Shaping a nanobody against an Lrp/AsnC family regulator

An arginine, long and positively charged, sits at the very end of a helix in our target, an Lrp/AsnC family transcriptional regulator. That helix, the loop after it and the following strand form the site for a 118-residue nanobody. Every structure here is computed, and every verdict on binding is a prediction from a modelled interface, with nothing measured.

The target sequence: MEVQTEMTGTLGKYYGNKIVTALIGIETDVNLVETIGRELAKENNVEDVLIVTGQFDIVLKVRFPDYEEFQRFIVNRLSRMSGIKGSKTMMVLSIKKEMGKNLGA

The starting nanobody: QVQLQESGGGLVQAGGSLRLSCAASGTNFSRNTMGWYRQAPGKEREFVATINSDGSTYYADSVKGRFTISRDNAKNTVYLQMNSLKPEDTAVYYCAVMEIGLDMRKYWGQGTQVTVSS

Modelled complex:
């Protein structure tokens, strides 16, 4: 029921000390999409792992206590997975609806 | 146009040492994370070590205490000092550069063969 909305604050200077919510599009080696998806699903700060069509192979929704922890995830988790070719980050500015729940604003 | 050139591989007896080098161009080396990976025949490429732009390092458990990653930003070069080599360290070793910001892009070198004989 409860979907956290306090983490969708303003972008920029705010993210130094604030909860970071982001979507991450991941490009993988084609043979490793399922394996990478399962491994990423084990990550505590990864809320959703979706295997998708289009320009990405996997889309993640992630939530971290601050930007430093988010950047450590990119640097130390994603970069170490040899089957990941790259990622693109979409910082979430606000959540209007999550898990089927209208959050307003 | 990111280019990575590994060198320093070869044949060595168990217990011996090798130092791998990787020269990078076409990227802002000092701001990137650099890494080494390896792939033995019939196995998946596996992580060996990384060194971040701030100099912090991370190692696979299988190489901790034996391998040391380092970087020379003036020469745009990352190194892997491999000591106490074992036959199970035999693999093609790949240098990688990760251009990291909000986005991440990984580029690979061509690899250098390391063979450890018993």
């Amino acid at each position: 029921m409860e979907v956290q909305t306090e983490m969708t604050g303003t972008l920029g200077k705010y993210y130094g000390n604030k909860i970071v919510t982001a979507l991450i599009g991941i490009e993988t080696d084609v043979n490793l999409v399922e394996t990478i998806g399962r491994e990423l699903a084990k990550e505590n700060n990864v809320e959703d792992v979706l295997i998708v069509t289009g320009q990405f192979d996997i889309v993640l929704k992630v939530r971290f206590p601050d930007y430093e922890e988010f950047q450590r995830f990119i640097v130390n988790r994603l970069s170490r997975m040899s089957g990941i070719k790259g990622s693109k980050t979409m910082m979430v500015l606000s959540i209007k609806k999550e898990m089927g729940k209208n959050l307003g604003a | 146009q990111v280019q990575l050139q590994e060198s320093g591989g070869g044949l060595v007896q168990a217990g011996g040492s090798l130092r791998l080098s990787c020269a990078a161009s076409g990227t802002n080396f000092s701001r990137n994370t650099m890494g080494w990976y390896r792939q033995a025949p019939g196995k998946e490429r596996e992580f060996v070590a990384t060194i971040n732009s701030d100099g912090s390092t991370y190692y696979a458990d299988s190489v901790k205490g034996r391998f040391t990653i380092s970087r020379d930003n003036a020469k745009n070069t990352v190194y892997l000092q491999m000591n106490s080599l074992k036959p199970e360290d035999t693999a093609v070793y790949y240098c990688a550069v990760m251009e990291i910001g909000l986005d991440m892009r990984k580029y690979w070198g061509q690899g250098t063969q390391v063979t450890v004989s018993s």

Numbering runs sequentially along each chain, with no antibody scheme. At the start, the binder's CDR3 loop does most of the touching: I100 rests on the target helix, residues 102 to 105 follow the strand, and K106 reaches the backbone where the helix ends. The binder's F47 and Y58 lie against that arginine, the target's R80. Each candidate makes one or more swaps in the running best binder.

Is the Y58->F/I100->K/K106->R candidate predicted to bind the target more strongly than the start? Yes, and it becomes the running best. R106 keeps the lysine's hydrogen bonds to the backbone of target S79, M81 and I84 and adds S82, though the backbone link to K85 goes. Arginine's broad tip may suit this cluster of carbonyls. F58 still lies against target R80, while K100 gives up packing on target I74 and V75. No single swap can take the credit.

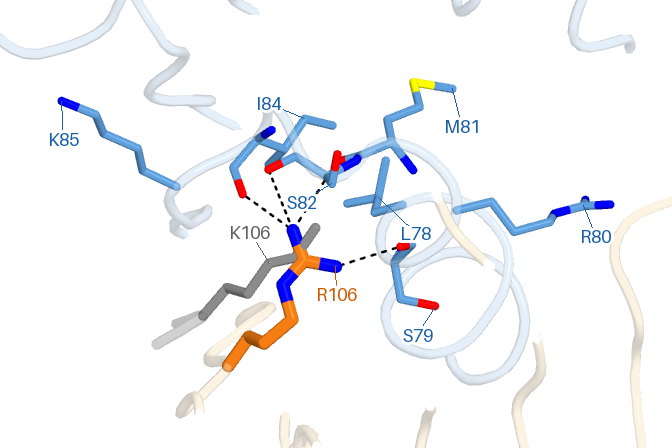
K106->R beside target S79, M81, S82 and I84, with the old side chain gray, the new one orange and target residues blue. Throughout, dashed lines are the polar contacts of just the one model drawn; a bond that most other predictions lack is treated as absent in the text.

Is T33->V/L102->W/R106->Q likely to strengthen binding? No, it is predicted to weaken it. W102 spreads over more of the target than leucine, including Y15, V20 and F70, and V33 still meets target V75. But the shorter Q106 only grazes target S79, losing the arginine's hydrogen bonds, and the binder shifts. The extra packing apparently cannot compensate.

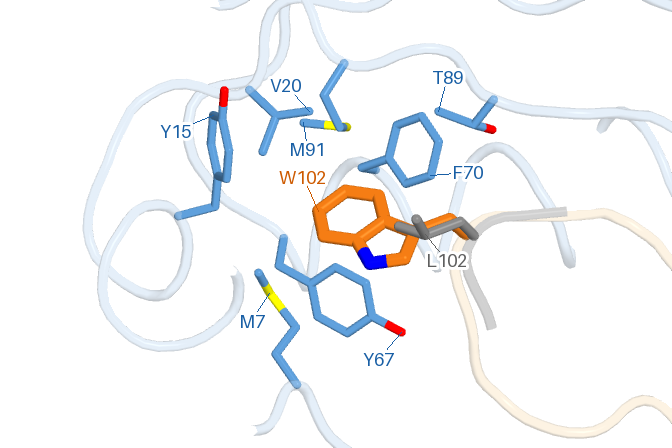
L102->W among target Y15, V20, Y67, F70 and M91.

If M98->E/K100->I/M104->F went into the binder, would the complex be more or less stable? Much less stable, by prediction. I100 regains target I74 and V75, but E98 nearly loses target S79, and F104 leaves target I74 and L78 as the binder moves. A rigid ring may fit between helix and strand less easily than flexible methionine, though the new charge at 98 could also be responsible.

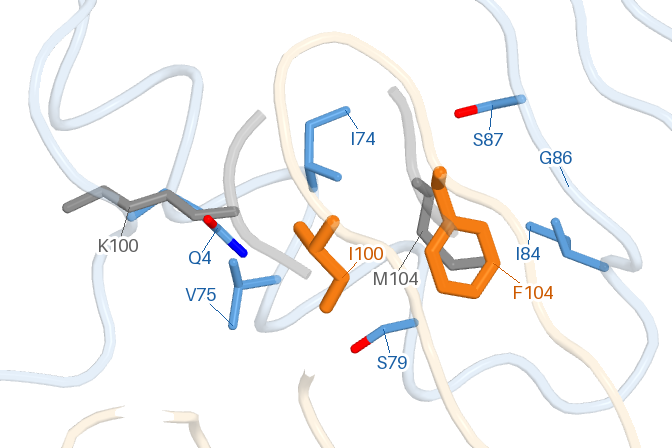
M104->F and K100->I with target I74, V75, S79, I84 and S87.

Is the L102->G/D103->V/R106->S candidate a weaker or stronger partner for the target? Far weaker, the prediction says. It has no reliable placement, so only the old contacts offer clues. The swaps remove a leucine that rests on target Y67, an aspartate paired with target K88 and the arginine bonded to the helix end.

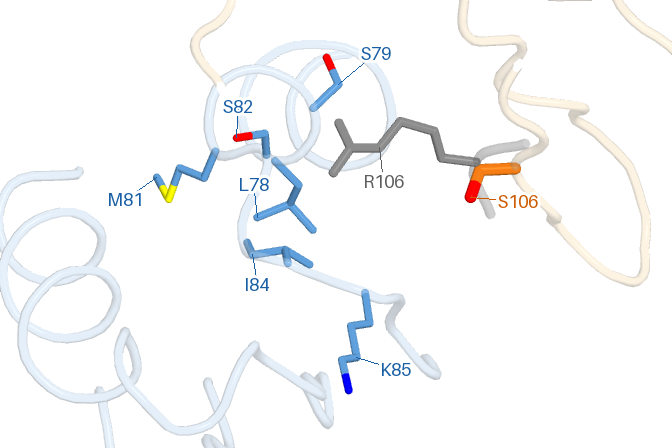
R106->S laid onto the earlier design's pose, near target S79, M81, S82 and I84.

Suppose F58->D were present. Would the nanobody become a poorer binder? No, it is predicted to be a better one, and the swap is carried forward. Where phenylalanine simply leans on target R80, aspartate forms a salt bridge with it. Hydrogen bonds also appear from binder N52 to target N76 and from the backbone of binder Y59 to target R80. This swap stands alone, so the gain is its own, most plausibly through charge pairing.

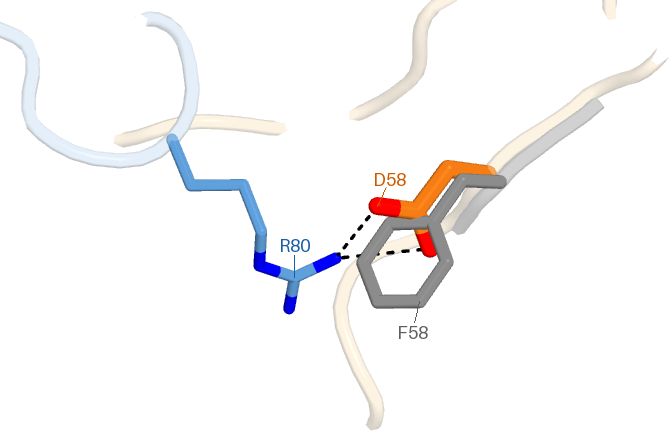
F58->D next to target R80.

Is binding preserved in the G101->P/L102->I candidate? No, predicted binding falls sharply, and no dependable arrangement emerges. In the running best, the backbone of G101 hydrogen-bonds to target Q71, and L102 rests on target Y67 and T89. Both swaps restrict the backbone, which this version of the loop may not accommodate together, but the contacts cannot settle that.

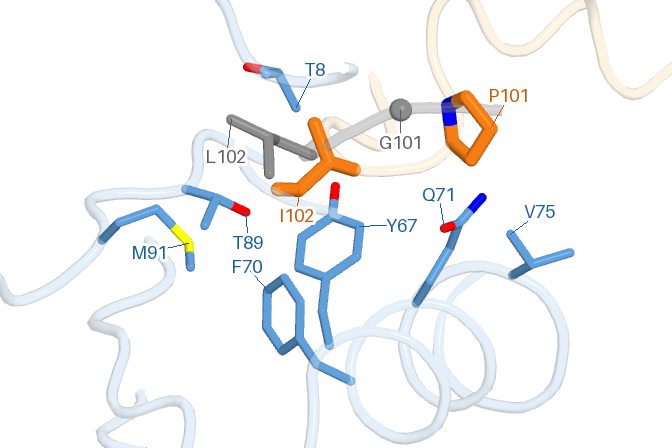
L102->I and G101->P with target Y67, F70, Q71 and T89.

Is the S53->K/G101->P candidate predicted to bind more strongly? No, it appears to bind far more weakly, and its position on the target is uncertain. Binder S53 has no consistent target contact to lose, while G101 has its bond to target Q71. The added charge, the stiffer loop or their combination could be at fault.

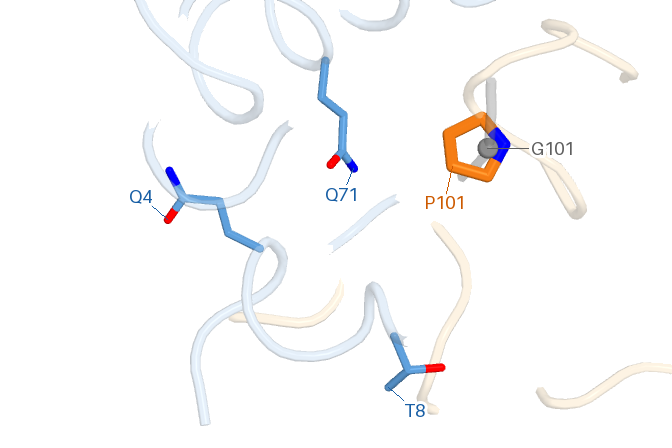
G101->P near target Q4, T8 and Q71.

Is L102->V/R106->H likely to strengthen binding? No, it is expected to weaken it greatly, and the model finds no convincing fit. Valine has less reach than leucine toward target Y67. Histidine is shorter than arginine and usually uncharged, so it probably cannot span the backbone of target S79, M81 and I84.

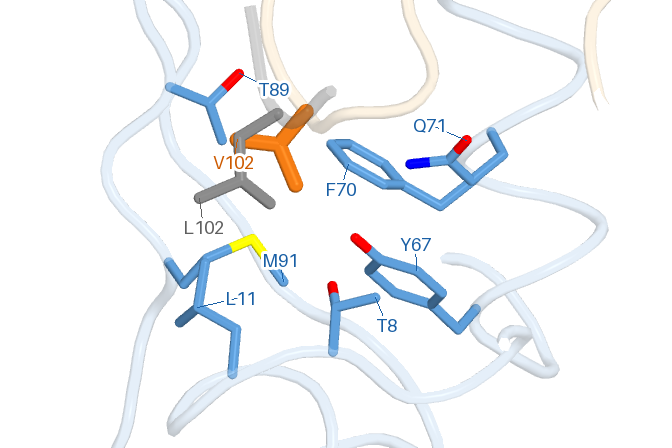
L102->V among target L11, Y67, F70 and T89.

With G101->T/L102->S in the binder, would the complex be more or less stable? Less stable, as modelled. T101 loses the backbone bond to target Q71 and merely brushes I74. S102 keeps the backbone bond to target T89 and touches F70, but lets go of Y67. A small polar side chain seems a poor match for this aromatic patch, although its effect is not isolated.

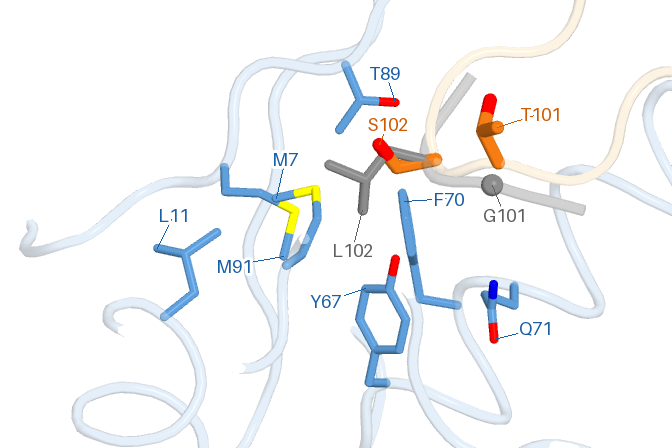
L102->S and G101->T with target Y67, F70, Q71 and T89.

Does T33->D/G101->E make a weaker or stronger partner? A much weaker one, by prediction, with no trustworthy structure of the complex. Binder T33 ordinarily touches target V75, and G101 bonds to target Q71. Putting acids near this partly hydrophobic helix face may cost them their surrounding water with little in return.

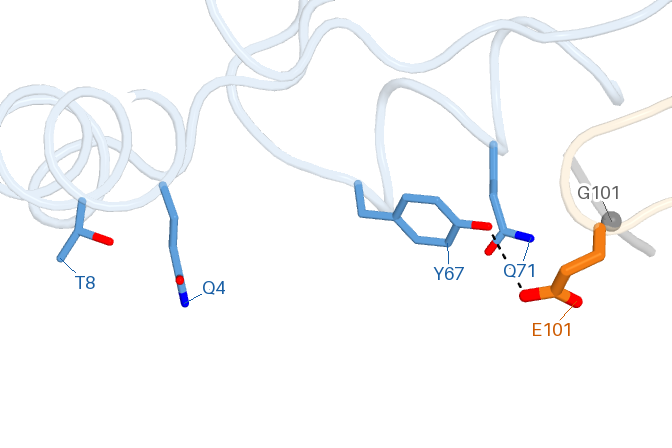
G101->E near target Y67 and Q71.

Suppose G101->P were present alone. Would the nanobody bind more poorly? No, it is predicted to be about as good, and the running best stays unchanged. Proline gives up the bond to target Q71 and skims I74 and V75. Nearby gains and losses seem to cancel: binder L102 picks up target F70, for instance, while binder M104 loses target L78. The earlier setbacks with proline therefore probably involve its companion swaps.

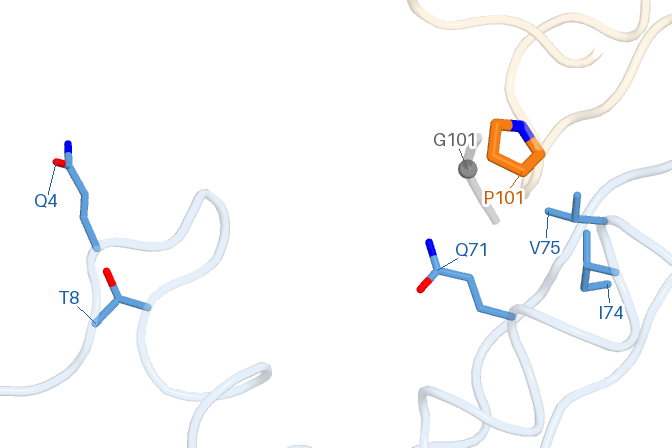
G101->P beside target Q71, I74 and V75.

Is binding preserved with K100->V/L102->I? Preserved and improved, the model predicts, giving a new running best. V100 sits on target V75 where lysine lay against Q71, and I102 adds target F70 to its contacts with Y67 and T89. Binder R105 also regains a salt bridge with target E27. Compact hydrophobic side chains appear to suit this helix face. Since L102->I also features in an earlier loss, its neighbours seem to matter.

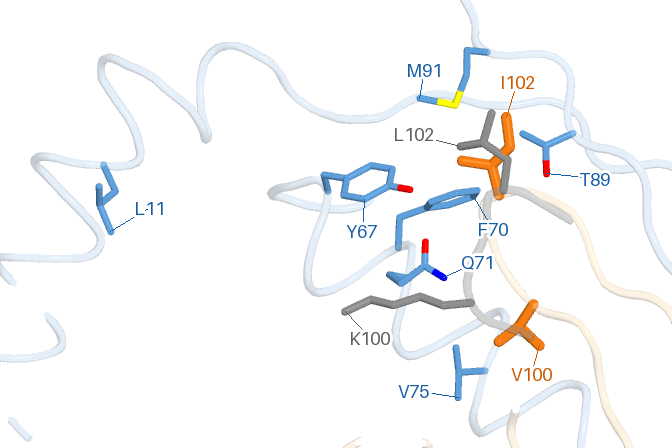
L102->I and K100->V with target Y67, F70, V75 and T89.

Is the D103->L/R106->L candidate predicted to bind more strongly? No, far more weakly, and it cannot be placed with confidence. Leucine's side chain has neither charge nor hydrogen-bonding groups. It cannot reproduce the salt bridge from D103 to target K88 or the bonds from R106 to the target backbone, which likely explains the drop.

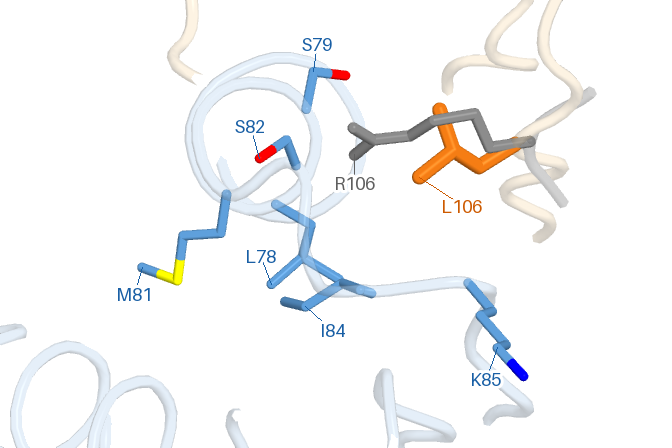
R106->L laid onto the earlier design's pose, near target L78, S79, M81 and S82.

Is T33->L/G101->P likely to strengthen binding? Yes, according to the prediction, and both swaps join the running best. By now T33 and G101 hardly reach the target, whereas L33 settles on target V75 and P101 on target Q71. Binder M98 and M104 gain contact with target S79, though links to target N76 and E27 go. Fuller packing along the helix may outweigh those losses. Proline was neutral alone, so the gain could come from leucine or from proline's changed surroundings.

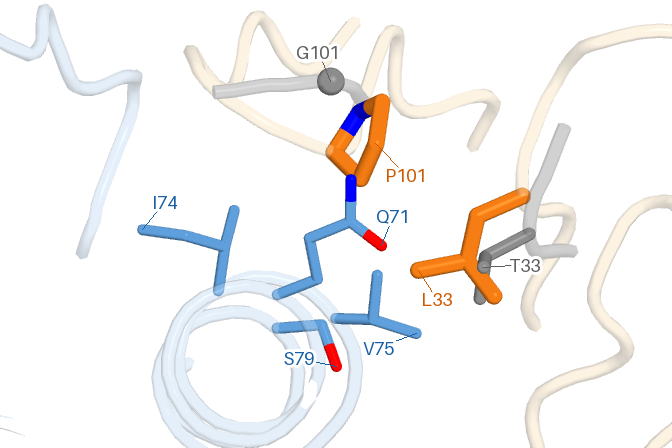
G101->P and T33->L along target Q71, I74, V75 and S79.

If Y59->R/M98->V went in, would the complex be more or less stable? Much less stable, as computed. R59 keeps the backbone hydrogen bond to target R80, but the shorter V98 loses target S79, as does binder M104. Methionine's reach may support the packing there, though these modest contact changes do not fully explain so large a fall.

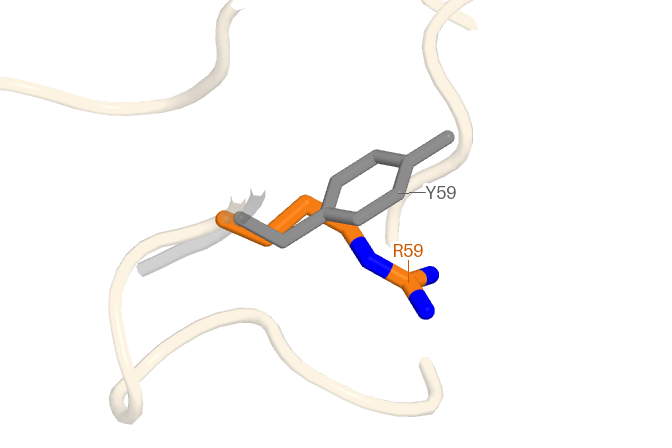
Y59->R, with no target residue close enough to be drawn.

Is the I102->D/R106->N candidate a weaker or stronger partner? Far weaker in the prediction, with no clear docking position. Aspartate brings a charge to where isoleucine meets target Y67 and F70, and asparagine lacks arginine's reach toward the helix end. Either mismatch could be enough.

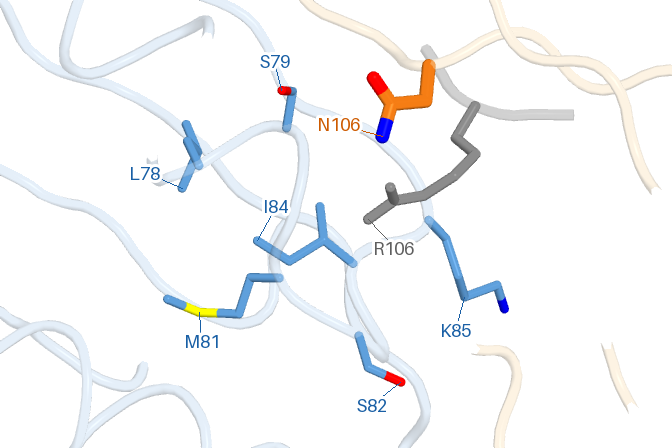
R106->N near target S79, M81, S82 and I84.

Suppose N52->H/D103->F were present. Would this be a poorer binder? Yes, it is predicted to be much poorer. H52 gains a hydrogen bond to target Q71 and firmer contact with V75. F103 still lies against target K88, but loses the aspartate's bond to the backbone of target T89, and binder I102 and M104 also lose contacts with the strand. A loosened hold on that strand is the likelier cause.

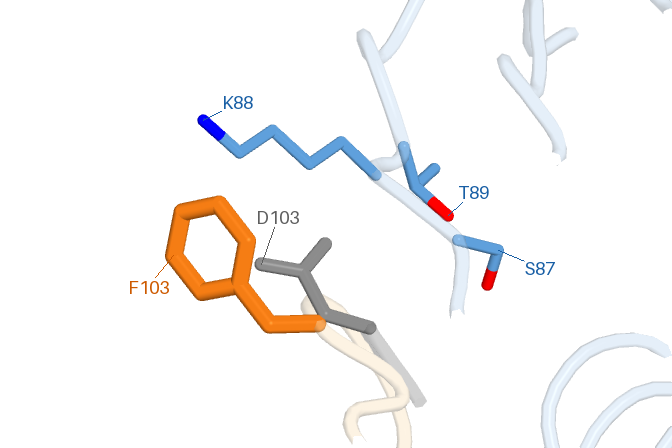
D103->F beside target S87, K88 and T89.

Is binding preserved in the P101->M/R106->Y candidate? No, it is predicted to be greatly reduced, and the model cannot settle on a complex. Methionine replaces the proline resting on target Q71, while tyrosine offers a bulky ring and a hydroxyl where arginine bonds to the backbone of target S79, M81 and I84. Losing those bonds is a plausible cause.

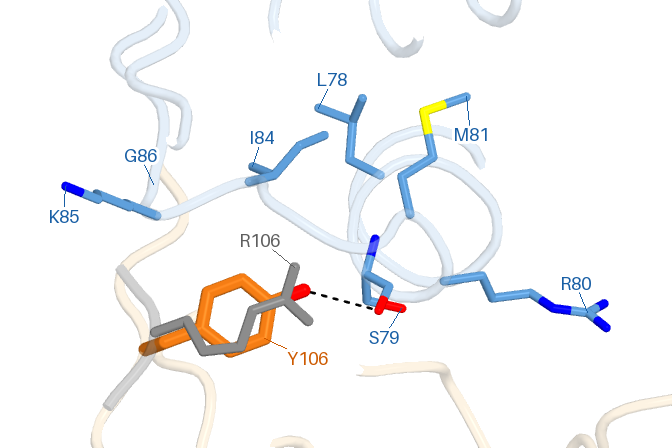
R106->Y among target S79, M81, I84 and K85.

Is the N52->W/D103->Y candidate predicted to bind more strongly? No, it appears far weaker, with no reliable placement. Tryptophan adds bulk where N52 only grazes target V75, and tyrosine removes the acid beside target K88 and T89. Crowding and the lost strand bond are both reasonable suspects.

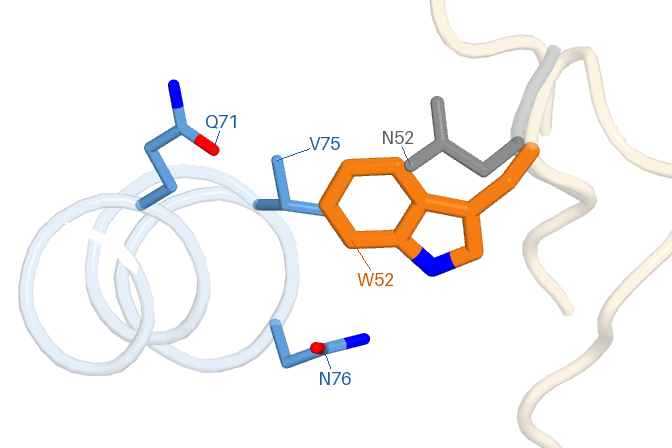
N52->W laid onto the earlier design's pose, near target Q71, V75 and N76.

The overall best is the candidate that adds T33->L/G101->P. It differs from the start by T33->L/Y58->D/I100->V/G101->P/L102->I/K106->R and is predicted to bind far better, with a confidently modelled interface.

Its sequence: QVQLQESGGGLVQAGGSLRLSCAASGTNFSRNLMGWYRQAPGKEREFVATINSDGSTDYADSVKGRFTISRDNAKNTVYLQMNSLKPEDTAVYYCAVMEVPIDMRRYWGQGTQVTVSS

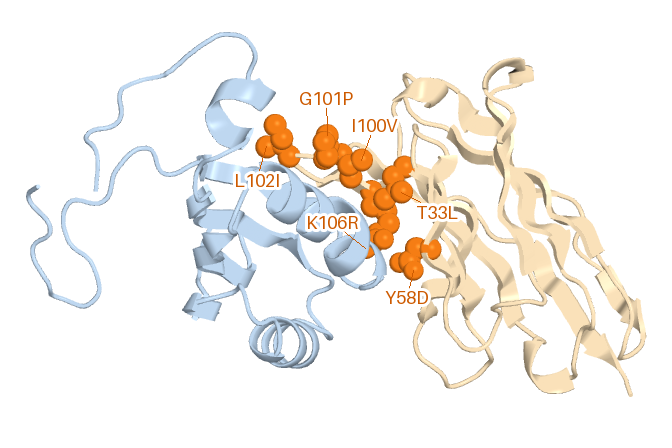
The whole final complex, with the target pale blue, the binder pale orange and side chains that differ from the start as orange spheres.

So what does this target want from a binder? At the helix end, the predictions favor aspartate at binder position 58 to pair with target R80, the only gain traced to a single swap. They also favor a long, positive hydrogen-bond donor at 106, with arginine reaching the backbone of target S79, M81 and I84. The binder's unchanged framework residues Y37, R45, F47 and W108 surround this region.

Along the helix face, the predictions favor hydrophobic side chains: binder L33 and V100 on target V75, and binder I102 on target Y67 and F70. Proline at 101 fits in some combinations only. Toward the strand, they favor keeping binder D103 beside target K88 and T89, along with the flexible methionines at 98 and 104, the latter pairing its backbone with target S87.

The predictions disfavor replacing binder R106 or D103, putting small or polar residues at 102, and adding acids against the helix face, though all those lessons come from combined swaps. Larger aromatic side chains offer no shortcut either: even where they add contacts, the candidates carrying them lose existing hydrogen bonds or packing and are predicted to bind more weakly.